Antibody variants against a YdhG-like domain-containing protein

The target was a YdhG-like domain-containing protein from Propionibacteriaceae: MAENKPQTVDEYVESVPAASREHFDELRRLARESLPAATEVLGYGILGYQVPGRKGRAYISGWRDHVAIYPIPGDDELAAELAPFQRGKGTLWFTLTEPLPAELIRRTLRALLG

The starting antibody Fv, with VH and VL each numbered sequentially: VH: QVQLQESGPGLVKPSETLSLTCTVSGFSVQDYFLHWVRQAPGKGLEWLGVISGDGSASYNTPFTSRLTISVDTSKNQFSLKLSSVTAADTAVYYCARDSSEALDHWGQGTLVTVSS VL: EIVLTQSPDFQSVTPKEKVTITCRASQSIDDNLHWYQQKPDQSPKLLIKHADELMSGIPSRFSGSGSGTDFTLTINSLEAEDAATYYCQQHGTSSWTFGQGTKLEIK

Here is the predicted structure of the unmutated complex.
């Protein structure tokens, strides 16, 4: 199976499955709103956010059956609220059959990079 | 304690598929991005690719047509398959854990020789 | 593809001396560069992340600096156990690369 891998942010965004398009676009919008100083980068083959002068990144991704945020923030109270979406210790997993919890996601992104 | 251990055949014939498994302990494969890196005898390090616990994989450009990385969360393992191997694929293969885009823990490595 | 070029390829050094290793990136990678140490017959070990962040448990004689395209690993007062090959690695793009390595030997 020899398919071209995305090499740019635009290529990755175009490659997101149709099933998760709406949720992924909403997640990307929330990230841009929450992190106005961040730049979009390609990392791990998915969409990343990095703020100049700060170390670390946050990532978002779209799949056939979910969208995701990486990593989980270290704030104990926020991590407890995120527990229903936690998959493993590093992934926040959001089903496509429910609306995204927009305010919780904004708080998460700001805690990671804001 | 964090540990990673590579396993698989040490000898593979040309044109066949090289297959390795990394078994981890001290953390769950779901929690980290996980990498394969190789080192030909006497040469430098070469990054092969990365996988996340949800199965997202990204490969170094020369390997995109031959390389598959997969994860098995129930066994706490991740794997590498490299098809159509040649003598140029002879190397020590390492699995490694990612933290902040850096490889903070490495397996001890396993030598795979591609020879008739 | 971002190419990392290390200098020197090899250096024979005397204990207690200061050693400087450079890594030059073919394009700007901000501070998205790490340093690893690999002793003979061992796996690589992460020394410094993000150009200048010394990893826990690494002796303070190791330090890193740089941003953009030019990076330096410094060993102040070399010890015999520092004989190893040193690699830089970039993550400025999704396709990671390593430098070709710098081998340090004790005189």
């Amino acid at each position: 199976m020899a398919e071209n891998k995305p090499q740019t942010v635009d290529e990755y965004v175009e490659s997101v499955p149709a099933a998760s398009r709406e949720h992924f676009d909403e997640l990307r919008r929330l990230a841009r709103e929450s992190l106005p100083a961040a730049t979009e980068v390609l990392g791990y083959g998915i969409l990343g956010y990095q703020v100049p002068g700060r170390k670390g990144r946050a990532y978002i991704s779209g799949w056939r059956d979910h969208v995701a945020i990486y990593p989980i923030p270290g704030d104990d109270e926020l991590a407890a609220e995120l527990a229903p979406f936690q998959r493993g210790k590093g992934t926040l997993w959001f089903t496509l059959t429910e609306p995204l919890p927009a305010e919780l996601i904004r708080r998460t992104l700001r805690a990671l990079l804001g | 304690q964090v540990q990673l251990q590579e396993s698989g055949p040490g000898l593979v014939k040309p044109s066949e598929t090289l297959s390795l498994t990394c078994t981890v302990s001290g953390f769950s494969v779901q929690d980290y991005f996980l990498h394969w890196v190789r080192q030909a005898p006497g040469k430098g390090l070469e990054w092969l690719g990365v996988i996340s616990g949800d199965g997202s994989a990204s490969y170094n450009t020369p390997f995109t047509s031959r390389l598959t990385i997969s994860v098995d969360t129930s066994k706490n393992q991740f794997s590498l398959k490299l098809s159509s191997v040649t003598a140029a694929d002879t190397a020590v293969y390492y699995c490694a854990r990612d933290s902040s885009e850096a490889l903070d823990h490495w397996g001890q490595g396993t030598l795979v020789t591609v020879s008739s | 593809e971002i190419v990392l070029t290390q200098s020197p390829d090899f250096q024979s050094v005397t204990p207690k001396e200061k050693v400087t290793i450079t890594c030059r990136a073919s394009q700007s990678i901000d501070d998205n560069l790490h340093w690893y140490q690999q002793k003979p017959d061992q796996s690589p070990k992460l020394l410094i992340k993000h150009a200048d962040e010394l990893m826990s448990g690494i002796p303070s004689r190791f330090s890193g600096s740089g941003s953009g395209t030019d990076f330096t690993l410094t060993i102040n007062s070399l010890e015999a156990e520092d004989a190893a090959t040193y690699y830089c690695q970039q993550h400025g793009t999704s396709s990671w690369t390593f430098g070709q390595g710098t081998k340090l030997e004790i005189k």

All structures and binding effects described here were computed, not measured.

1. VH D98->E lengthened a CDR-H3 aspartate that hydrogen-bonded to target Y44 and lay against it. The variant was predicted to be far less able to bind, so the starting design stayed. The glutamate could not be placed reliably, but the site may have lacked room for an extra methylene.

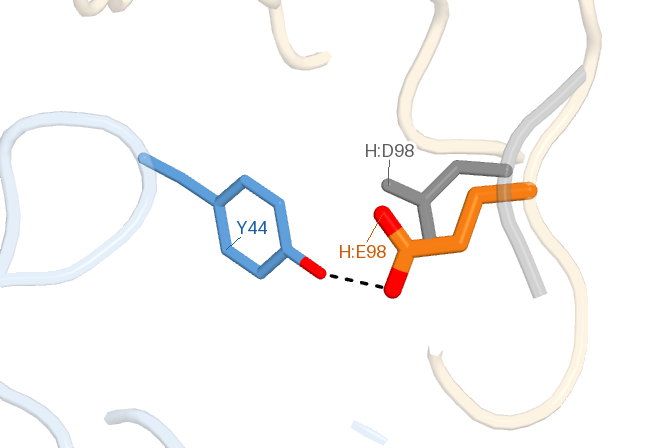
VH D98->E beside target Y44, with the old side chain gray, the new one orange and the target blue. The close-ups each come from a single predicted structure, whose polar contacts are dashed; a bond that most other predictions lack is treated as absent in the text.

2. VH S56->H replaced a CDR-H2 serine resting against target W63. Predicted affinity rose far above that of the start, and the mutation was kept. Histidine also met W63, probably offering the indole a broader surface. Elsewhere, VH D54 settled against target Y70, and VL S94 gained hydrogen bonds to the backbone of target Y44 and G45.

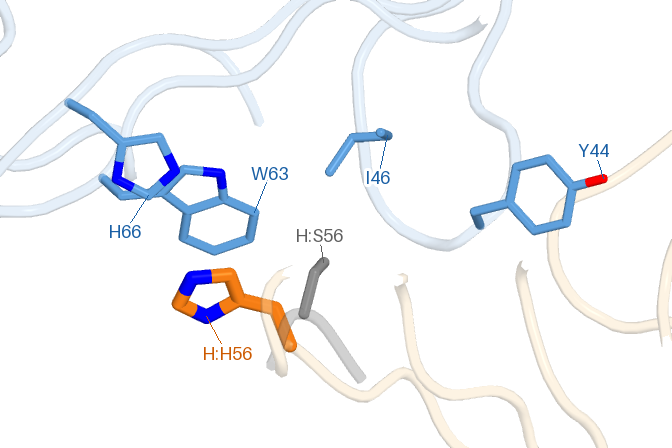
VH S56->H with target Y44, I46, W63 and H66.

3. VH V50->I enlarged a CDR-H2 valine that touched target Y44. Modelled binding deteriorated sharply versus the best design so far, and valine stayed. Isoleucine still reached Y44, but VL S94 lost its hydrogen bonds to the backbone of target Y44 and G45. The added methyl may have nudged that loop away.

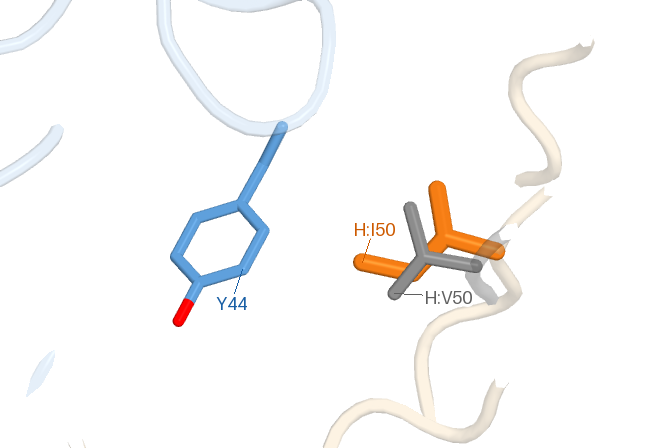
VH V50->I beside target Y44.

4. VH H56->L put an aliphatic side chain in place of the histidine lying against target W63. This was expected to leave the antibody less able to bind, so histidine remained. Leucine preserved the contact, while VH D54 shifted its packing from target Y70 to W63. A flat, polar ring apparently suited this spot better than hydrophobic bulk alone.

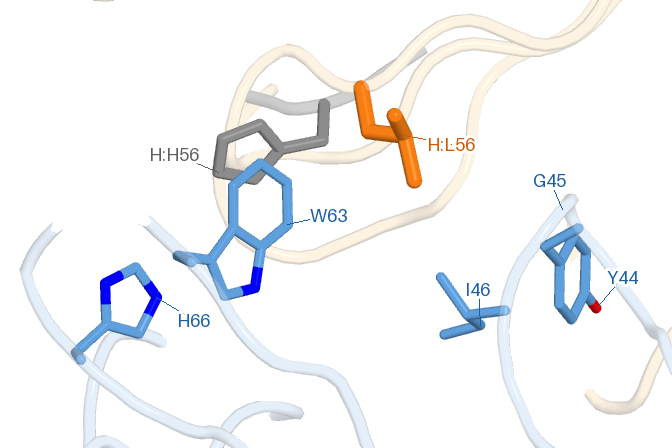
VH H56->L with target Y44, G45, I46, W63 and H66.

5. VH S58->N changed a CDR-H2 serine that only grazed target K5, Y44 and G45. Computed affinity stayed about level with the best design so far, and the mutation was set aside. Asparagine hydrogen-bonded to K5 and leaned on Y44, but VL S94 lost contact with target L42, perhaps offsetting those gains.

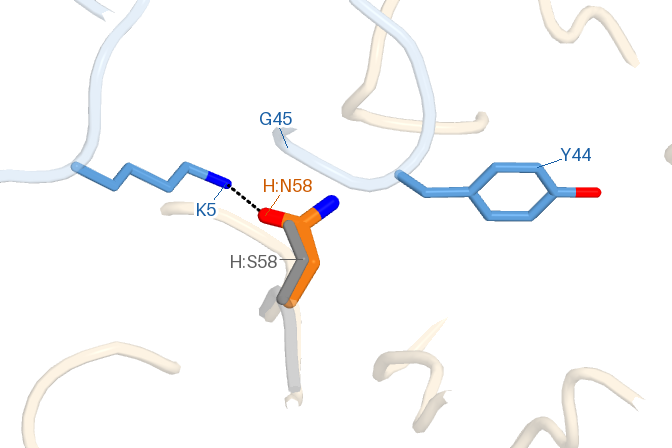
VH S58->N near target K5, Y44 and G45.

6. VL S94->W replaced a CDR-L3 serine that sat against target L42 and G43 and hydrogen-bonded to the backbone of target Y44 and G45. Predicted binding weakened, and serine stayed. Tryptophan touched target Q7 and L42 but made none of those bonds, suggesting that a small hydroxyl able to approach the backbone mattered more than added surface.

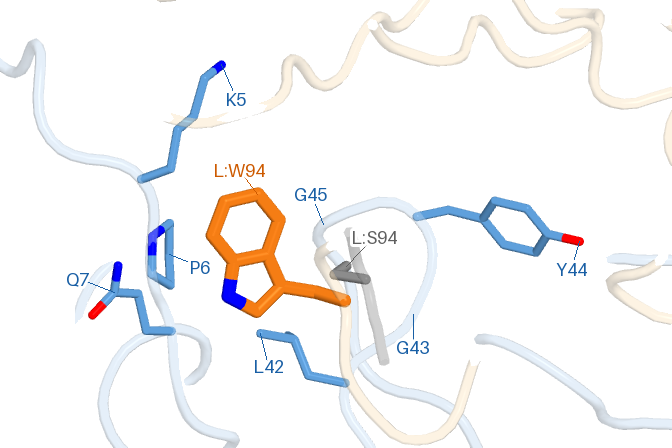
VL S94->W with target Q7 and the stretch from L42 to G45.

7. VL D31->Q removed the charge from a CDR-L1 residue that by then only brushed target K55. The variant was predicted to bind better and became the best design so far. Glutamine itself made just glancing contact with target G53 and K55, but VL E53 gained a salt bridge to K55. Removing an acid from this cluster may have freed the lysine to pair more favorably.

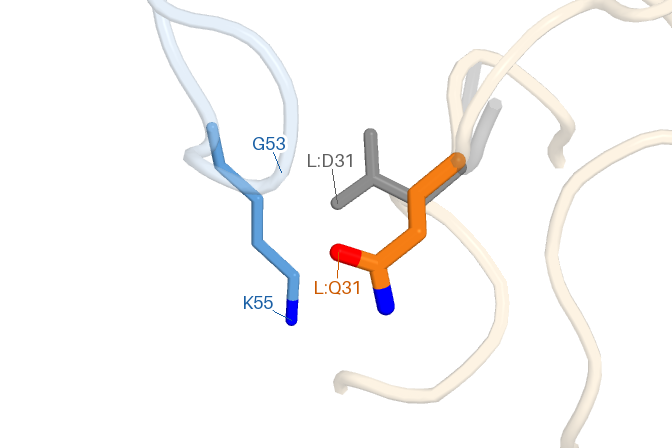
VL D31->Q near target G53 and K55.

8. VH Q30->S shortened a CDR-H1 glutamine that lightly touched target G88. Predicted affinity hardly moved, and glutamine was retained. Serine found no lasting contact with the target, and there had probably been little to lose.

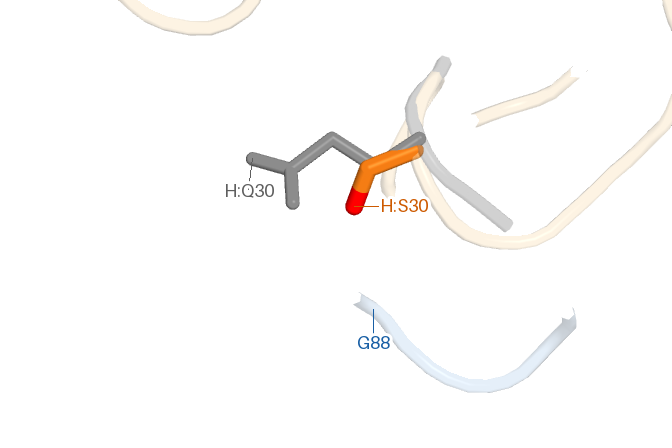
VH Q30->S near target G88.

9. VL Q31->N + VL S95->D changed the glutamine skimming target G53 and K55, along with a CDR-L3 serine that had no stable target contact. Modelled binding improved over the best design so far, and both were carried forward. VL N31 hydrogen-bonded to target Q50 and the backbone of target R54, and lay against K55. VL D95 formed a salt bridge with target K5. The shorter amide's fit or the new charge pair could have explained the gain, but neither was tested alone.

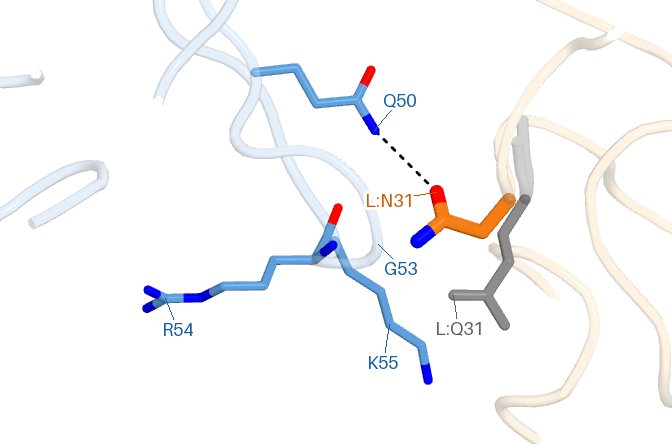
VL Q31->N with target Q50, G53, R54 and K55.

10. VH Q30->T + VH D31->Q altered CDR-H1 neighbors, the first touching target G88 and the second touching target K89 and bonding to its backbone. The antibody was expected to bind about as well as before, and neither mutation was kept. VH T30 hydrogen-bonded to the backbone of target K89 and G90, while VH Q31 merely rested on K89. VH E101 also lost a salt bridge to target R57, so gains and losses may have balanced.

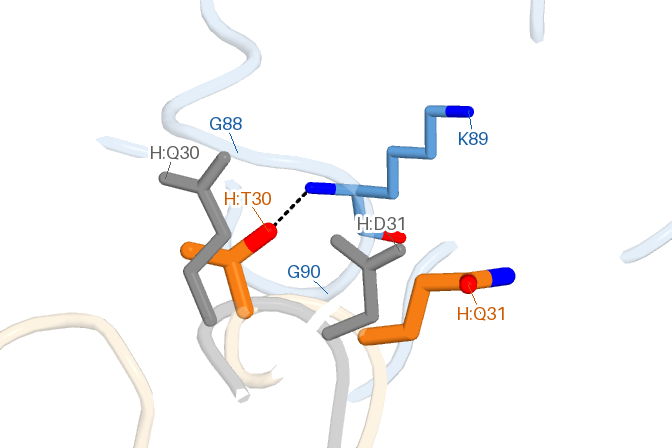
VH Q30->T + VH D31->Q beside target G88, K89 and G90.

11. VH V50->I + VL D52->Q changed the valine against target Y44 and a CDR-L2 aspartate salt-bridged to target K55. Computed affinity sank below that of the best design so far, and the pair was dropped. Isoleucine still touched Y44, but VL Q52 had no consistent partner, and VH D54 lost its hydrogen bond to target Y70. Since isoleucine had already fared poorly alone, the cost of losing the salt bridge remained unclear.

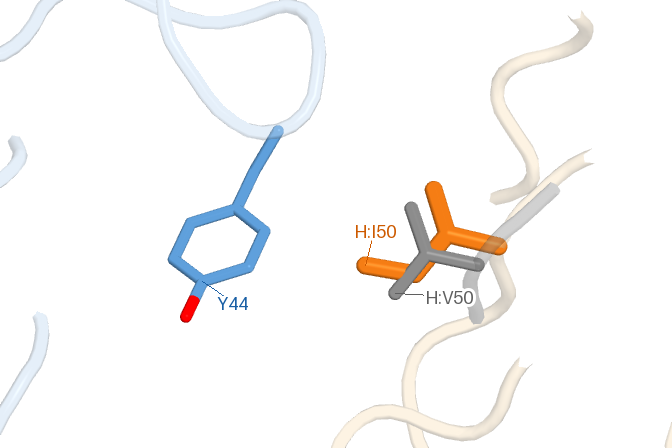
VH V50->I next to target Y44.

12. VL G92->T added a side chain to a CDR-L3 glycine in faint contact with target L42 and R57. Predicted binding held steady, and glycine stayed. The threonine's backbone hydrogen-bonded to R57, but VH E101 lost its salt bridge to that arginine and VL N31 lost its bond to target Q50. This looked like an even exchange of polar contacts.

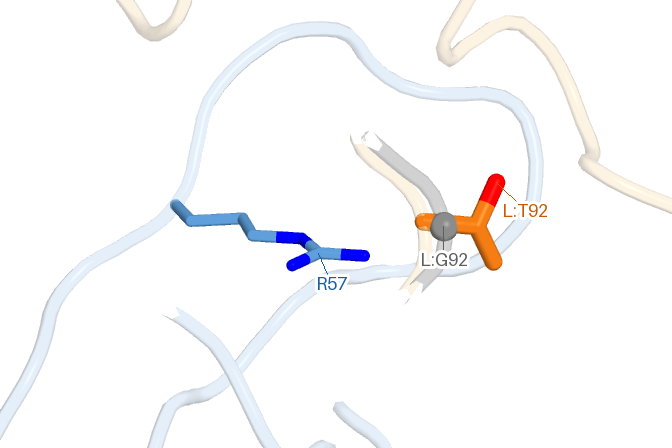
VL G92->T beside target R57.

13. VH G53->P replaced a CDR-H2 glycine that made no persistent contact with the target. The variant was predicted to be better able to bind, and the mutation was kept. Proline nestled against target Y70 and G90, VH D54 met target T91, and the backbone of VH Q30 bonded to that of target K89 and G90. The ring probably filled a gap and may also have stiffened CDR-H2.

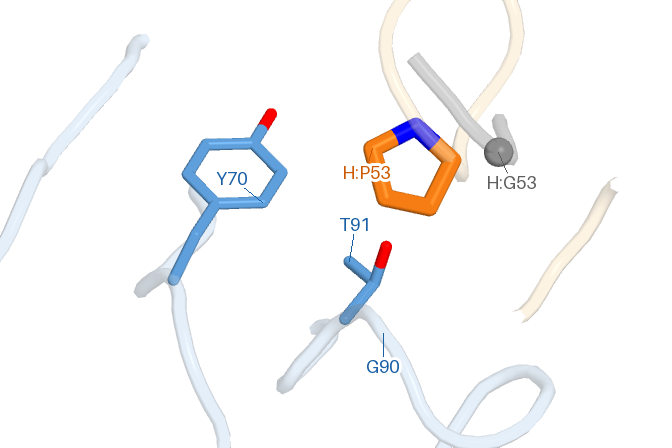
VH G53->P with target Y70, G90 and T91.

14. VH F33->M + VL S94->Y exchanged a CDR-H1 ring lying against target Y44 and Y70, and the serine bonded to the target backbone from G43 to G45. Modelled binding deteriorated, and both were discarded. Methionine still touched both target tyrosines, whereas VL Y94 lost the backbone bonds and scarcely reached target Q7. That echoed the tryptophan in step 6, although losing the phenylalanine could also have contributed.

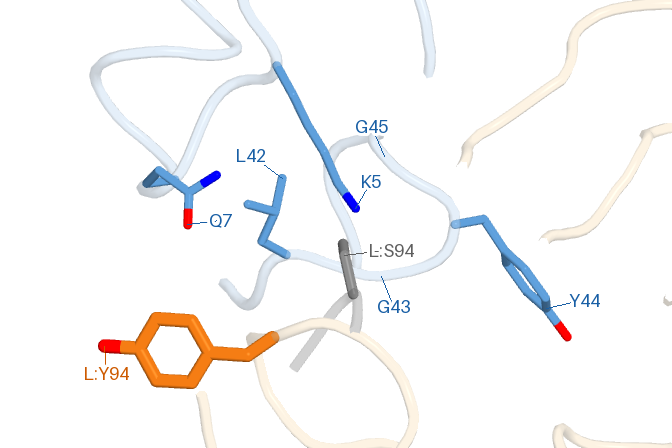
VL S94->Y with target K5, Q7 and the stretch from L42 to G45.

15. VH S58->Q placed a long amide where serine only just reached target K5, Y44 and G45. Predicted affinity stayed about level with the best design so far, so serine remained. Glutamine pressed more closely on those residues, but VL S94 lost its bond to the backbone of target G43. As with asparagine, extra contact here seemed to come at that serine's expense.

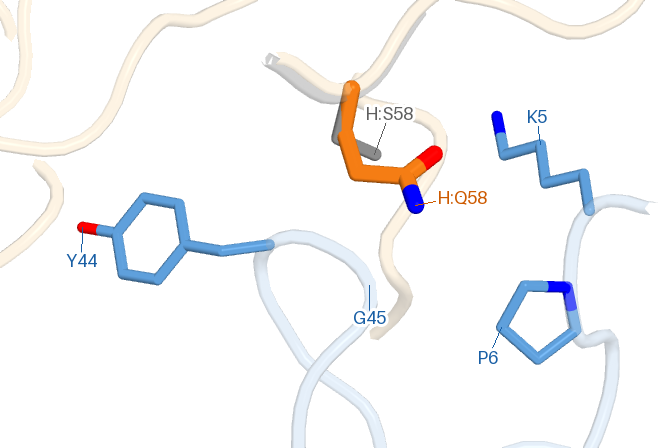
VH S58->Q near target K5, P6, Y44 and G45.

The best design overall came from step 13 and differed from the start by VH G53->P + VH S56->H + VL D31->N + VL S95->D. It was predicted to bind far better than the start, with a confidently modelled interface.

Its sequence was: VH: QVQLQESGPGLVKPSETLSLTCTVSGFSVQDYFLHWVRQAPGKGLEWLGVISPDGHASYNTPFTSRLTISVDTSKNQFSLKLSSVTAADTAVYYCARDSSEALDHWGQGTLVTVSS VL: EIVLTQSPDFQSVTPKEKVTITCRASQSIDNNLHWYQQKPDQSPKLLIKHADELMSGIPSRFSGSGSGTDFTLTINSLEAEDAATYYCQQHGTSDWTFGQGTKLEIK

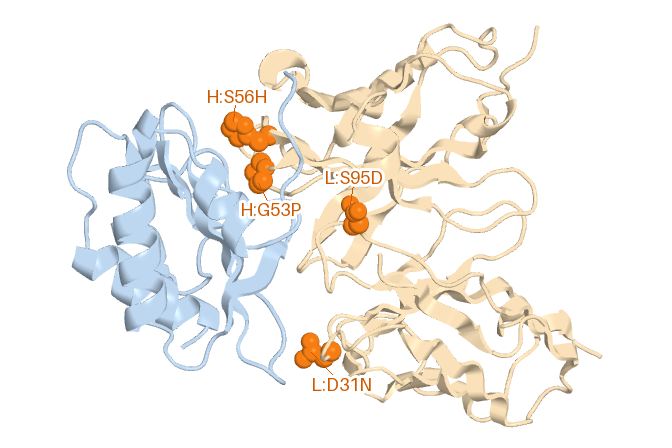
The final complex, with the target pale blue, the antibody pale orange and side chains that differ from the start shown as orange spheres.

The predictions favored a close fit around target Y44, supplied by VH F33, V50, D98 and E101, with the small hydroxyl of VL S94 bonding to the adjoining target backbone. They preferred histidine's polar ring at VH 56 against target W63, and a compact proline at VH 53 against target Y70 and G90, next to where VH D54 hydrogen-bonded to target H66 and Y70.

Around target K55, they favored a neutral amide at VL 31, with the acidic VL D52 and E53 providing salt bridges. An acid at VL 95 complemented target K5, though its own contribution was never isolated. The substitutions tried at VH 30, VH 31, VH 58 and VL 92 brought no predicted benefit, even when they added contacts. The changes to avoid, by these predictions, were leucine at VH 56, a bulky aromatic at VL 94, and even one extra carbon at VH 50 or VH 98.